Side chains at the interface of a minibinder and a YdhG-like protein

The starting design is a 70-residue minibinder that lays its first helix across the target, a YdhG-like domain-containing protein.

Target: MAHKTIKSYLASLSAERLEMVEAIRAVIAKNIGPQFEEGMQYGMPAWYLPHSEYEHGYHCDPKQPLPFASVASQKSHVGIYLFCIYCAPEEQERFVAEWKKTGCRLDMGKSCIRVKSFDQVPLPVIGRAIKRATAKKFVKAYEAVIPDAVKKKRAAKAKP

Starting binder: MKKPTPKEKFLLQFFYFQFDLTFQENLANPKFAYPEDLSEEQLEKVAEDFKKSGTPYIEEELELFYKFRK

Here is the predicted structure of the unmutated complex.
């Protein structure tokens, strides 16, 4: 079932998964920059930079706002997508080091972070990583990596 | 064994995000699968589905996926 609101999505979760997702949502909401918006994106509670803040949107799907972070209850774990930790080389290293220092398990796949229990989620580490990634820094890093073909198409549309 | 640069890692994150989204959209059952959980054959099928789907601006990410999948 596709959920149109965060409220509807949360109502579908078990008590254990709700506790985890709500805690992660709370730490992100507390630390995220004011330009980001929370909503449902691709079936998950997500934070994104709305088109009013970044007019081009997400390069893979420009009608969608630029994704920044998301959290989803999955079959075997809660998945956390954090694009912010890829904004700078030192940021990924700092995030990994801070997480490991807590003693919590770090299960970081090719796509997302996977956490299986509430006590293994180092919320302050997540919060600090979110806070360090201001909208200005995130957009600068994103623009530096998107394909040149994307930028050429945007420039061509701007000309009559 | 090559390692992607930090910028390549960032761009690859969008590829793996699209990979996950495509797999979620195609599931009749509400479960997730990750690229590391799939066989080589399954990964190649998903990559071919990307090409067929017409996902915009995915070509460079696809090149990085093939470059670093092995």
């Amino acid at each position: 079932m596709a959920h149109k609101t965060i409220k509807s999505y949360l109502a579908s979760l078990s008590a254990e998964r709700l506790e985890m997702v709500e805690a992660i949502r709370a730490v992100i909401a507390k630390n995220i920059g004011p330009q980001f918006e929370e909503g449902m994106q691709y079936g998950m509670p997500a934070w994104y930079l709305p088109h009013s803040e970044y007019e081009h949107g997400y390069h893979c799907d420009p009608k969608q706002p630029l994704p920044f972070a998301s959290v989803a209850s999955q079959k075997s774990h809660v998945g956390i997508y954090l694009f912010c930790i890829y904004c700078a080389p030192e940021e990924q290293e700092r995030f990994v080091a801070e997480w490991k220092k807590t003693g919590c398990r770090l299960d970081m796949g090719k796509s997302c972070i996977r956490v299986k229990s509430f006590d293994q989620v180092p919320l302050p580490v997540i919060g600090r990583a979110i806070k360090r990634a201001t909208a200005k820094k995130f957009v600068k890093a994103y623009e530096a990596v998107i394909p040149d073909a994307v930028k050429k198409k945007r420039a061509a549309k701007a000309k009559p | 064994m090559k390692k992607p640069t930090p910028k390549e890692k960032f761009l690859l994150q969008f590829f793996y995000f699209q990979f996950d989204l495509t797999f979620q959209e195609n599931l009749a059952n509400p479960k997730f699968a990750y690229p590391e959980d799939l066989s080589e054959e399954q990964l190649e099928k998903v990559a071919e589905d990307f090409k067929k789907s017409g996902t915009p601006y995915i070509e460079e990410e696809l090149e990085l996926f093939y470059k670093f999948r092995k």

Along that helix, binder F10, F14 and F17 rest on a largely aromatic target surface that includes Y42, Y58, Y81, F83, Y86 and Y142, while binder Q13, Q18 and D20 supply hydrogen bonds. Farther along, binder Y34 and E36 meet target R114, and E61 in the third helix hydrogen-bonds to target H59.

Every structure and outcome here comes from computation, with nothing measured in an assay. Each round alters the reference, meaning the best binder so far, and is judged against it.

What happens when F17L, E36R and I58L are made together? Prediction: binding is much weaker, and the model cannot place the binder reliably. Binder F17 had filled a site lined by target Y42, M44, P67, Y81 and F83, and E36 had formed a salt bridge with target R114. Lost ring packing and charge repulsion are both plausible causes, but the substitutions cannot be separated.

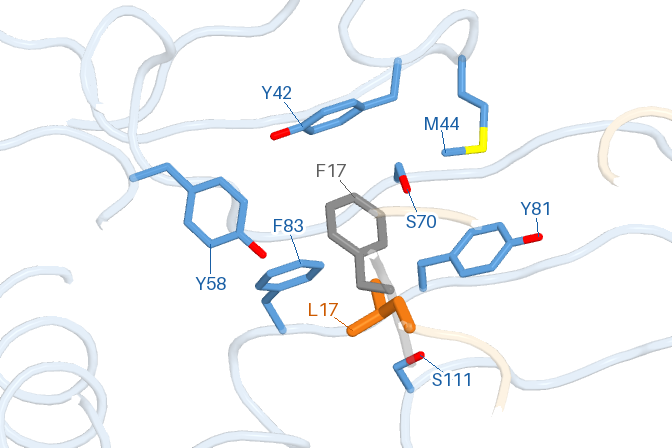
F17L near target Y42, M44, Y81 and F83, with the old side chain gray, the new one orange and target residues blue. Throughout, dashed lines are the polar contacts of just the one model drawn; only those that persist from model to model count as bonds in the text.

Does F68Y alter the fit? Prediction: affinity is essentially unchanged, and the reference stays. Neither ring at this third-helix position makes lasting contact with the target, so the added hydroxyl has no evident partner.

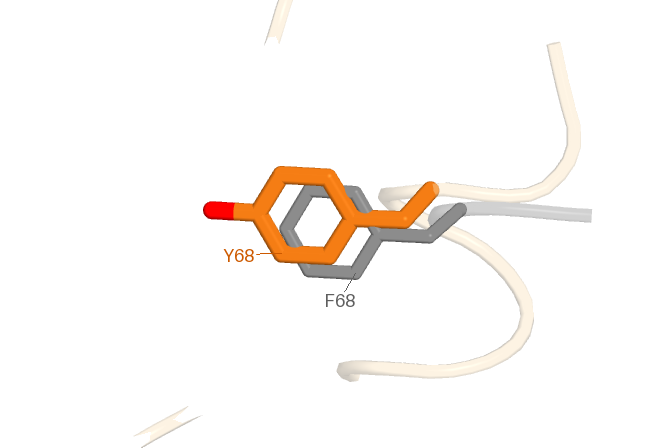
F68Y, with no target residue near enough to draw.

How does Q18R fare in the first helix? Prediction: binding is weaker. Arginine still lies against target Y58 and C60 but loses glutamine's hydrogen bond to Y58. Some contacts appear elsewhere, yet the shorter, neutral amide seems the better match here.

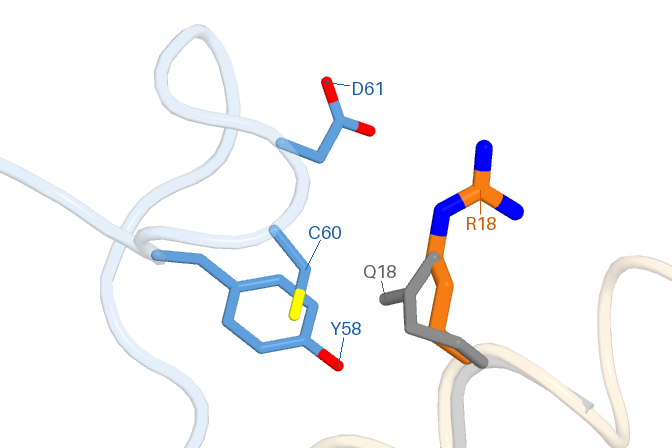
Q18R beside target Y58, C60 and D61.

What follows from F17A alone? Prediction: affinity is lower, and no dependable pose emerges. A methyl group cannot span the space between target Y42, M44, P67, Y81 and F83, which suggests that the phenyl ring helps anchor the helix.

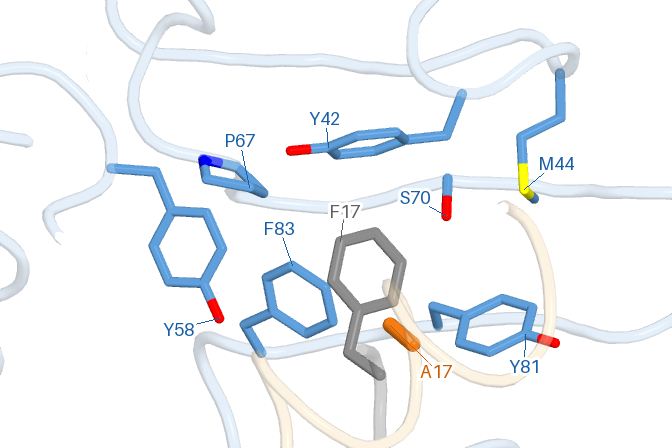
F17A among target Y42, M44, P67, Y81 and F83.

What does E61D do? Prediction: binding is stronger, and this becomes the reference. The shorter acid keeps the hydrogen bond to target H59. Binder F10 now also reaches target F83 and C87, and L11 reaches target V145, while binder Y57 leaves H59. The benefit may lie in how the whole binder settles.

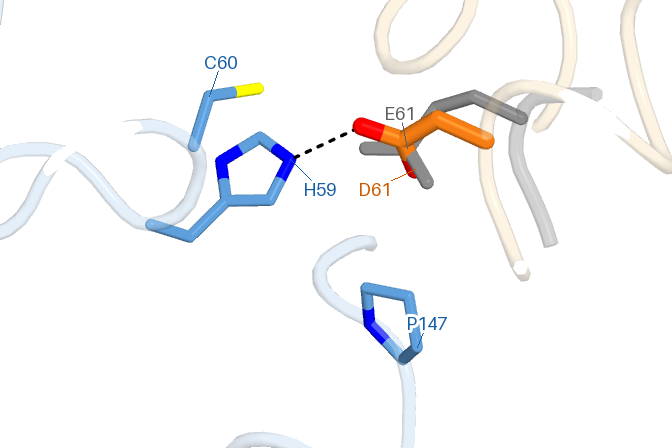
E61D near target H59, C60 and P147.

What is the effect of combining Q13M, D20L and Y34I? Prediction: a large loss, with the binder's placement uncertain. Binder Q13 had hydrogen-bonded to target Y86 and the K110 backbone, D20 to target Y81 and S111, and Y34 had leaned on target R114. The greasy replacements cannot reproduce those bonds, though no single substitution can be blamed.

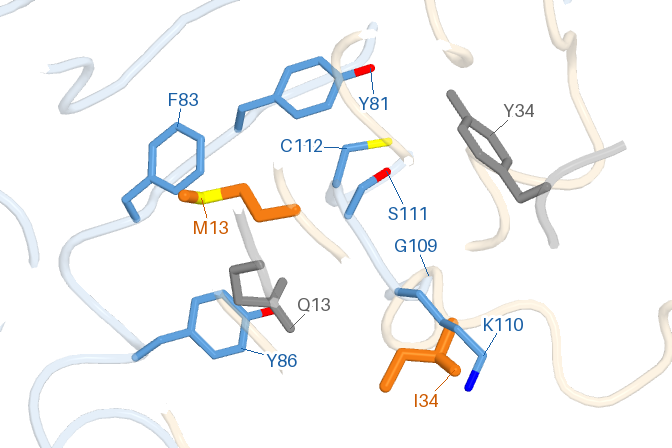
Q13M and Y34I, overlaid on the earlier pose, near target Y81, F83, Y86, K110 and S111.

How do L27F and E60M perform as a pair? Prediction: affinity is lower. Binder L27 only grazed target Q74 and K75, and phenylalanine finds no stable contact. Methionine keeps target P147 and adds A149, but binder I58 loses target H59 and P147, and the F14 backbone loses its bond to target Y58. The new contacts apparently fail to compensate.

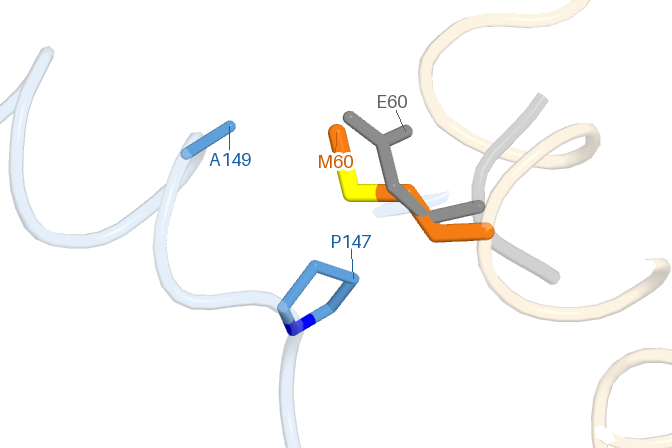
E60M beside target P147 and A149.

And reversing a charge with E60K? Prediction: binding is weaker. Lysine touches target P147 as glutamate did, but binder I58 again loses target H59 and P147. Glutamate may help position the neighboring loop, although it has no salt bridge to the target that would explain the preference.

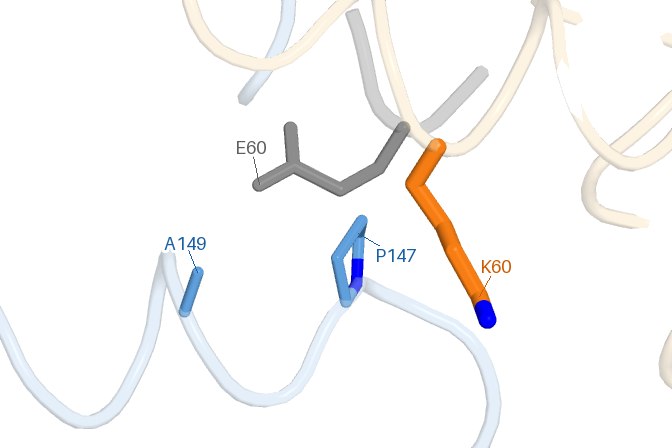
E60K beside target P147 and A149.

What comes of F14A, Y34L and E60S together? Prediction: affinity falls sharply, and the model finds no convincing arrangement. Binder F14 had nestled among target Y58, H59, F83 and Y142, while Y34 touched target R114 and E60 touched target P147. All the replacements are smaller, and the cavity at position 14 is a likely but unproven contributor.

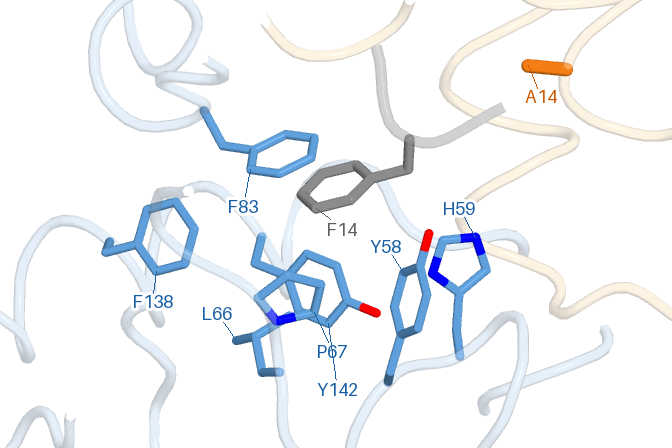
F14A, overlaid on the earlier pose, among target Y58, H59, F83 and Y142.

Does T55R, in a binder loop, make a difference? Prediction: a gain, which is carried forward. Threonine had no lasting target contact, and arginine only brushes target Y42. However, binder Q18 and P56 now meet Y42 and L21 meets target M44, although Q13 loses its bond to target Y86. The effect is probably indirect, through closer packing around Y42.

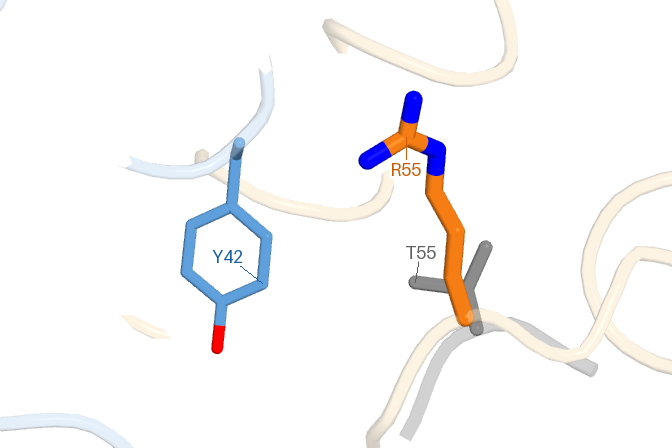
T55R near target Y42.

What if F10L, F17M and L21N are introduced at once? Prediction: binding is far weaker, with no trustworthy pose. Binder F10 had occupied a broad pocket including target F83, Y86, F138 and Y142, while F17 and L21 shared target Y42, M44 and Y81. Removing the rings and adding a polar amide probably undermines this hydrophobic seam, though each one's share is unknown.

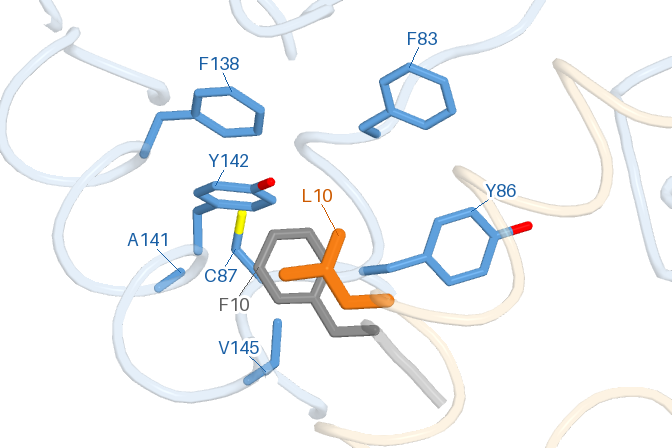
F10L among target F83, Y86, F138, Y142 and V145.

What does D61E do to the reference carrying R55? Prediction: affinity is much lower. Either acid hydrogen-bonds to target H59, but with glutamate, binder K9 loses target Y86, Q18 loses target Y42, and L21 loses target M44. In this setting the extra methylene seems to disturb how the first helix sits.

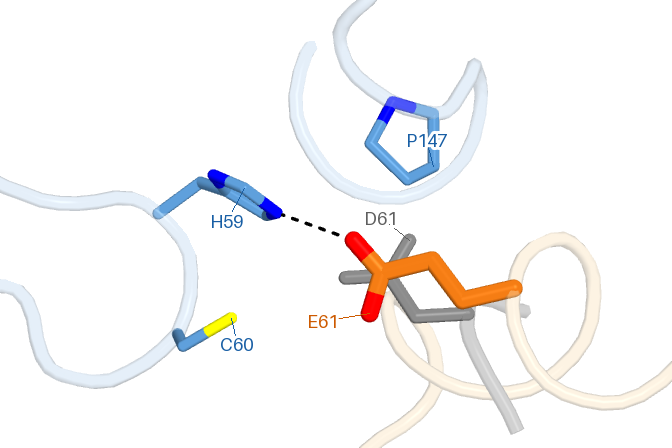
D61E near target H59, C60 and P147.

How is P35W received on its own? Prediction: a large loss, and the pose becomes uncertain. Proline made only glancing contact with target R114, so lost contacts explain little. Exchanging a rigid residue for a bulky one may unsettle the loop in this particular sequence.

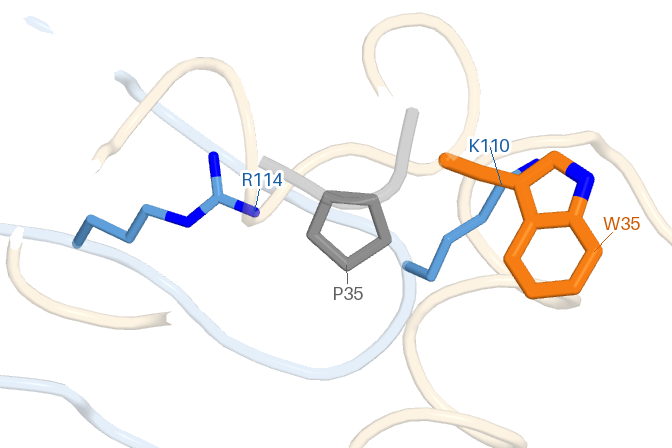
P35W, overlaid on the earlier pose, near target K110 and R114.

What results from T22F, Q24E and I58L together? Prediction: binding is stronger, and all three enter the reference. Binder position 22 stays clear of the target, and L58 touches target H59 and P147 as isoleucine did. E24 keeps target Q74 and adds packing and backbone-mediated hydrogen bonds with target K75, while binder F14 gains target P67. The credit cannot be assigned to any one substitution.

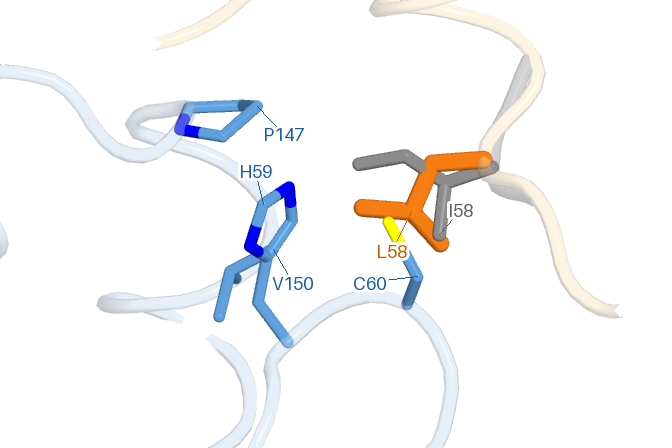
I58L near target H59, C60, P147 and V150.

Where does pairing E24Q with P35W lead? Prediction: affinity is higher, and both are kept. Glutamine gives up target K75 but retains Q74. Tryptophan lies against target K110, whose long side chain suits an aromatic face, and binder E36 and the F68 backbone gain hydrogen bonds to that residue. This variant differs from the earlier P35W design only by T22F and I58L, so tryptophan's effect appears to depend on its surroundings.

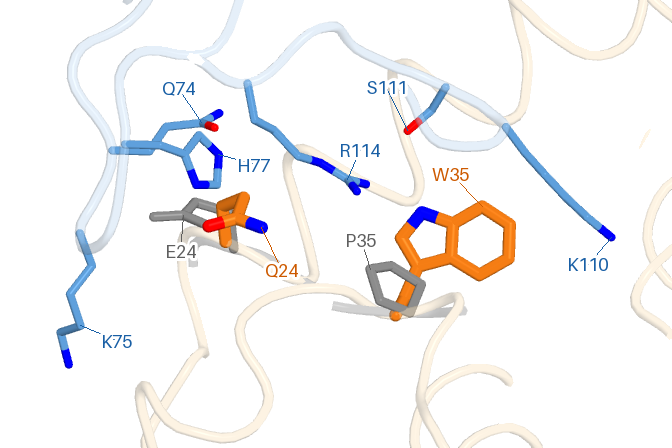
E24Q and P35W near target Q74, K75, K110 and R114.

What does D61E do now that F22, W35 and L58 are present? Prediction: binding is about the same, so the reference keeps aspartate. The bond to target H59 persists. Binder D20 gains a salt bridge to target R114, while F14, F17 and Q18 lose target P67, S70 and Y42 respectively. These changes may offset one another, and the preference for aspartate evidently depends on context.

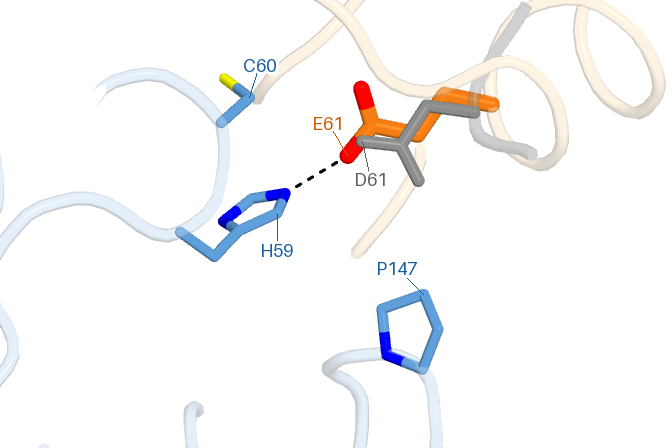
D61E beside target H59, C60 and P147.

How does F14L compare? Prediction: affinity is lower. Leucine preserves the backbone bond to target Y58 and the packing against target Y58, H59, F83 and Y142, but no longer reaches target L66 and P67. The site seems to need the reach of a ring as well as a hydrophobic surface.

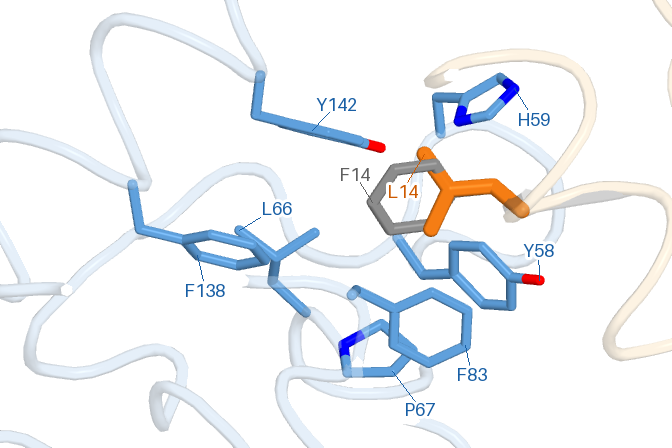
F14L among target Y58, H59, L66, P67, F83 and Y142.

What changes with Y34Q? Prediction: affinity is roughly level, and tyrosine stays. The ring had touched target H77, D107 and R114 and hydrogen-bonded to D107. Glutamine contacts only R114 but hydrogen-bonds to it, perhaps an even trade on this polar patch.

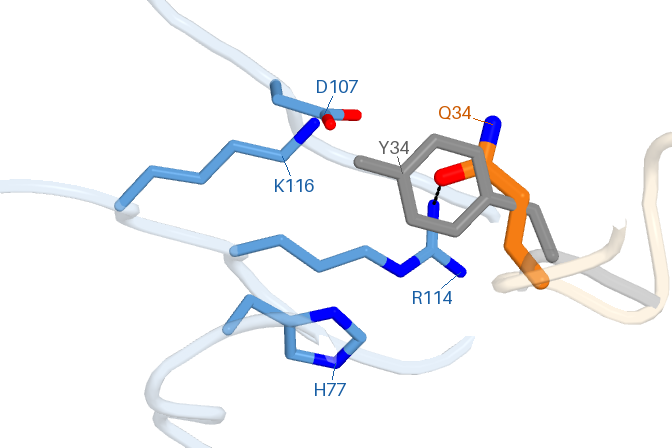
Y34Q near target H77, D107 and R114.

What is the outcome of Y16F, D20E and F68I together? Prediction: a loss, leaving the reference as it is. Binder F16 keeps target K110 and S111 and adds a backbone bond to S111. E20 trades the hydrogen bond to target Y81 for a salt bridge with target R114, and I68 loses the backbone bond to target K110. Packing by binder F14, F17 and Q18 also thins. The cause is not isolated, but a new salt bridge does not guarantee a predicted gain.

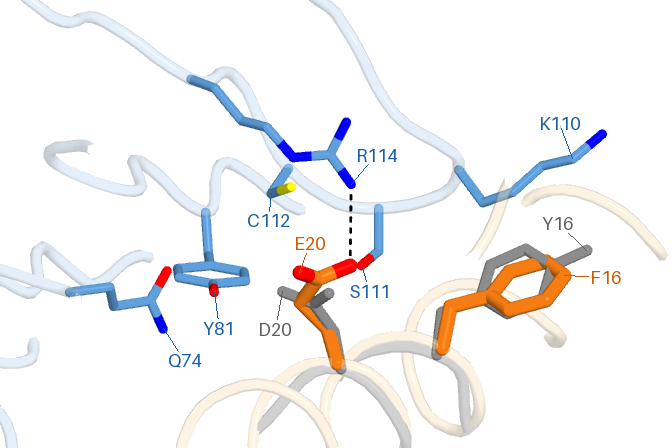
D20E and Y16F near target Y81, K110, S111, C112 and R114.

The best design overall carries T22F, P35W, T55R, I58L and E61D, with position 24 back at glutamine. Its predicted binding is far stronger than that of the start, and its interface is modelled with confidence.

Final binder: MKKPTPKEKFLLQFFYFQFDLFFQENLANPKFAYWEDLSEEQLEKVAEDFKKSGRPYLEEDLELFYKFRK

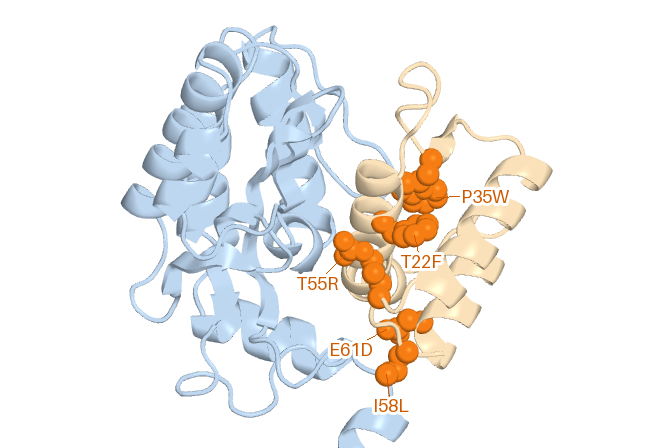
The final complex, with the target pale blue, the binder pale orange and side chains that differ from the start as orange spheres.

The predictions favor a first helix that presents phenylalanine at binder positions 10, 14 and 17 to the target's aromatic surface around F83, with hydrophobic L21 covering target Y42 and M44. The evidence is direct for F14 and F17, while F10 and L21 were changed only in combination. Beside that core, they favor glutamine at binder position 18 for target Y58 and, less certainly, polar Q13 and D20 for the target's K110 backbone and Y81.

At the edges, the favored designs keep binder E36 opposite target R114, glutamate at position 60 beside target P147, and an acid at position 61 for target H59, where aspartate does at least as well as glutamate. Binder R55 seems to help indirectly, position 34 accepts tyrosine or glutamine, and W35 suits target K110 only in the sequence carrying F22 and L58. The predictions argue against shrinking the central rings, placing arginine at position 18 or lysine at position 60, and replacing several polar contacts with greasy side chains at once.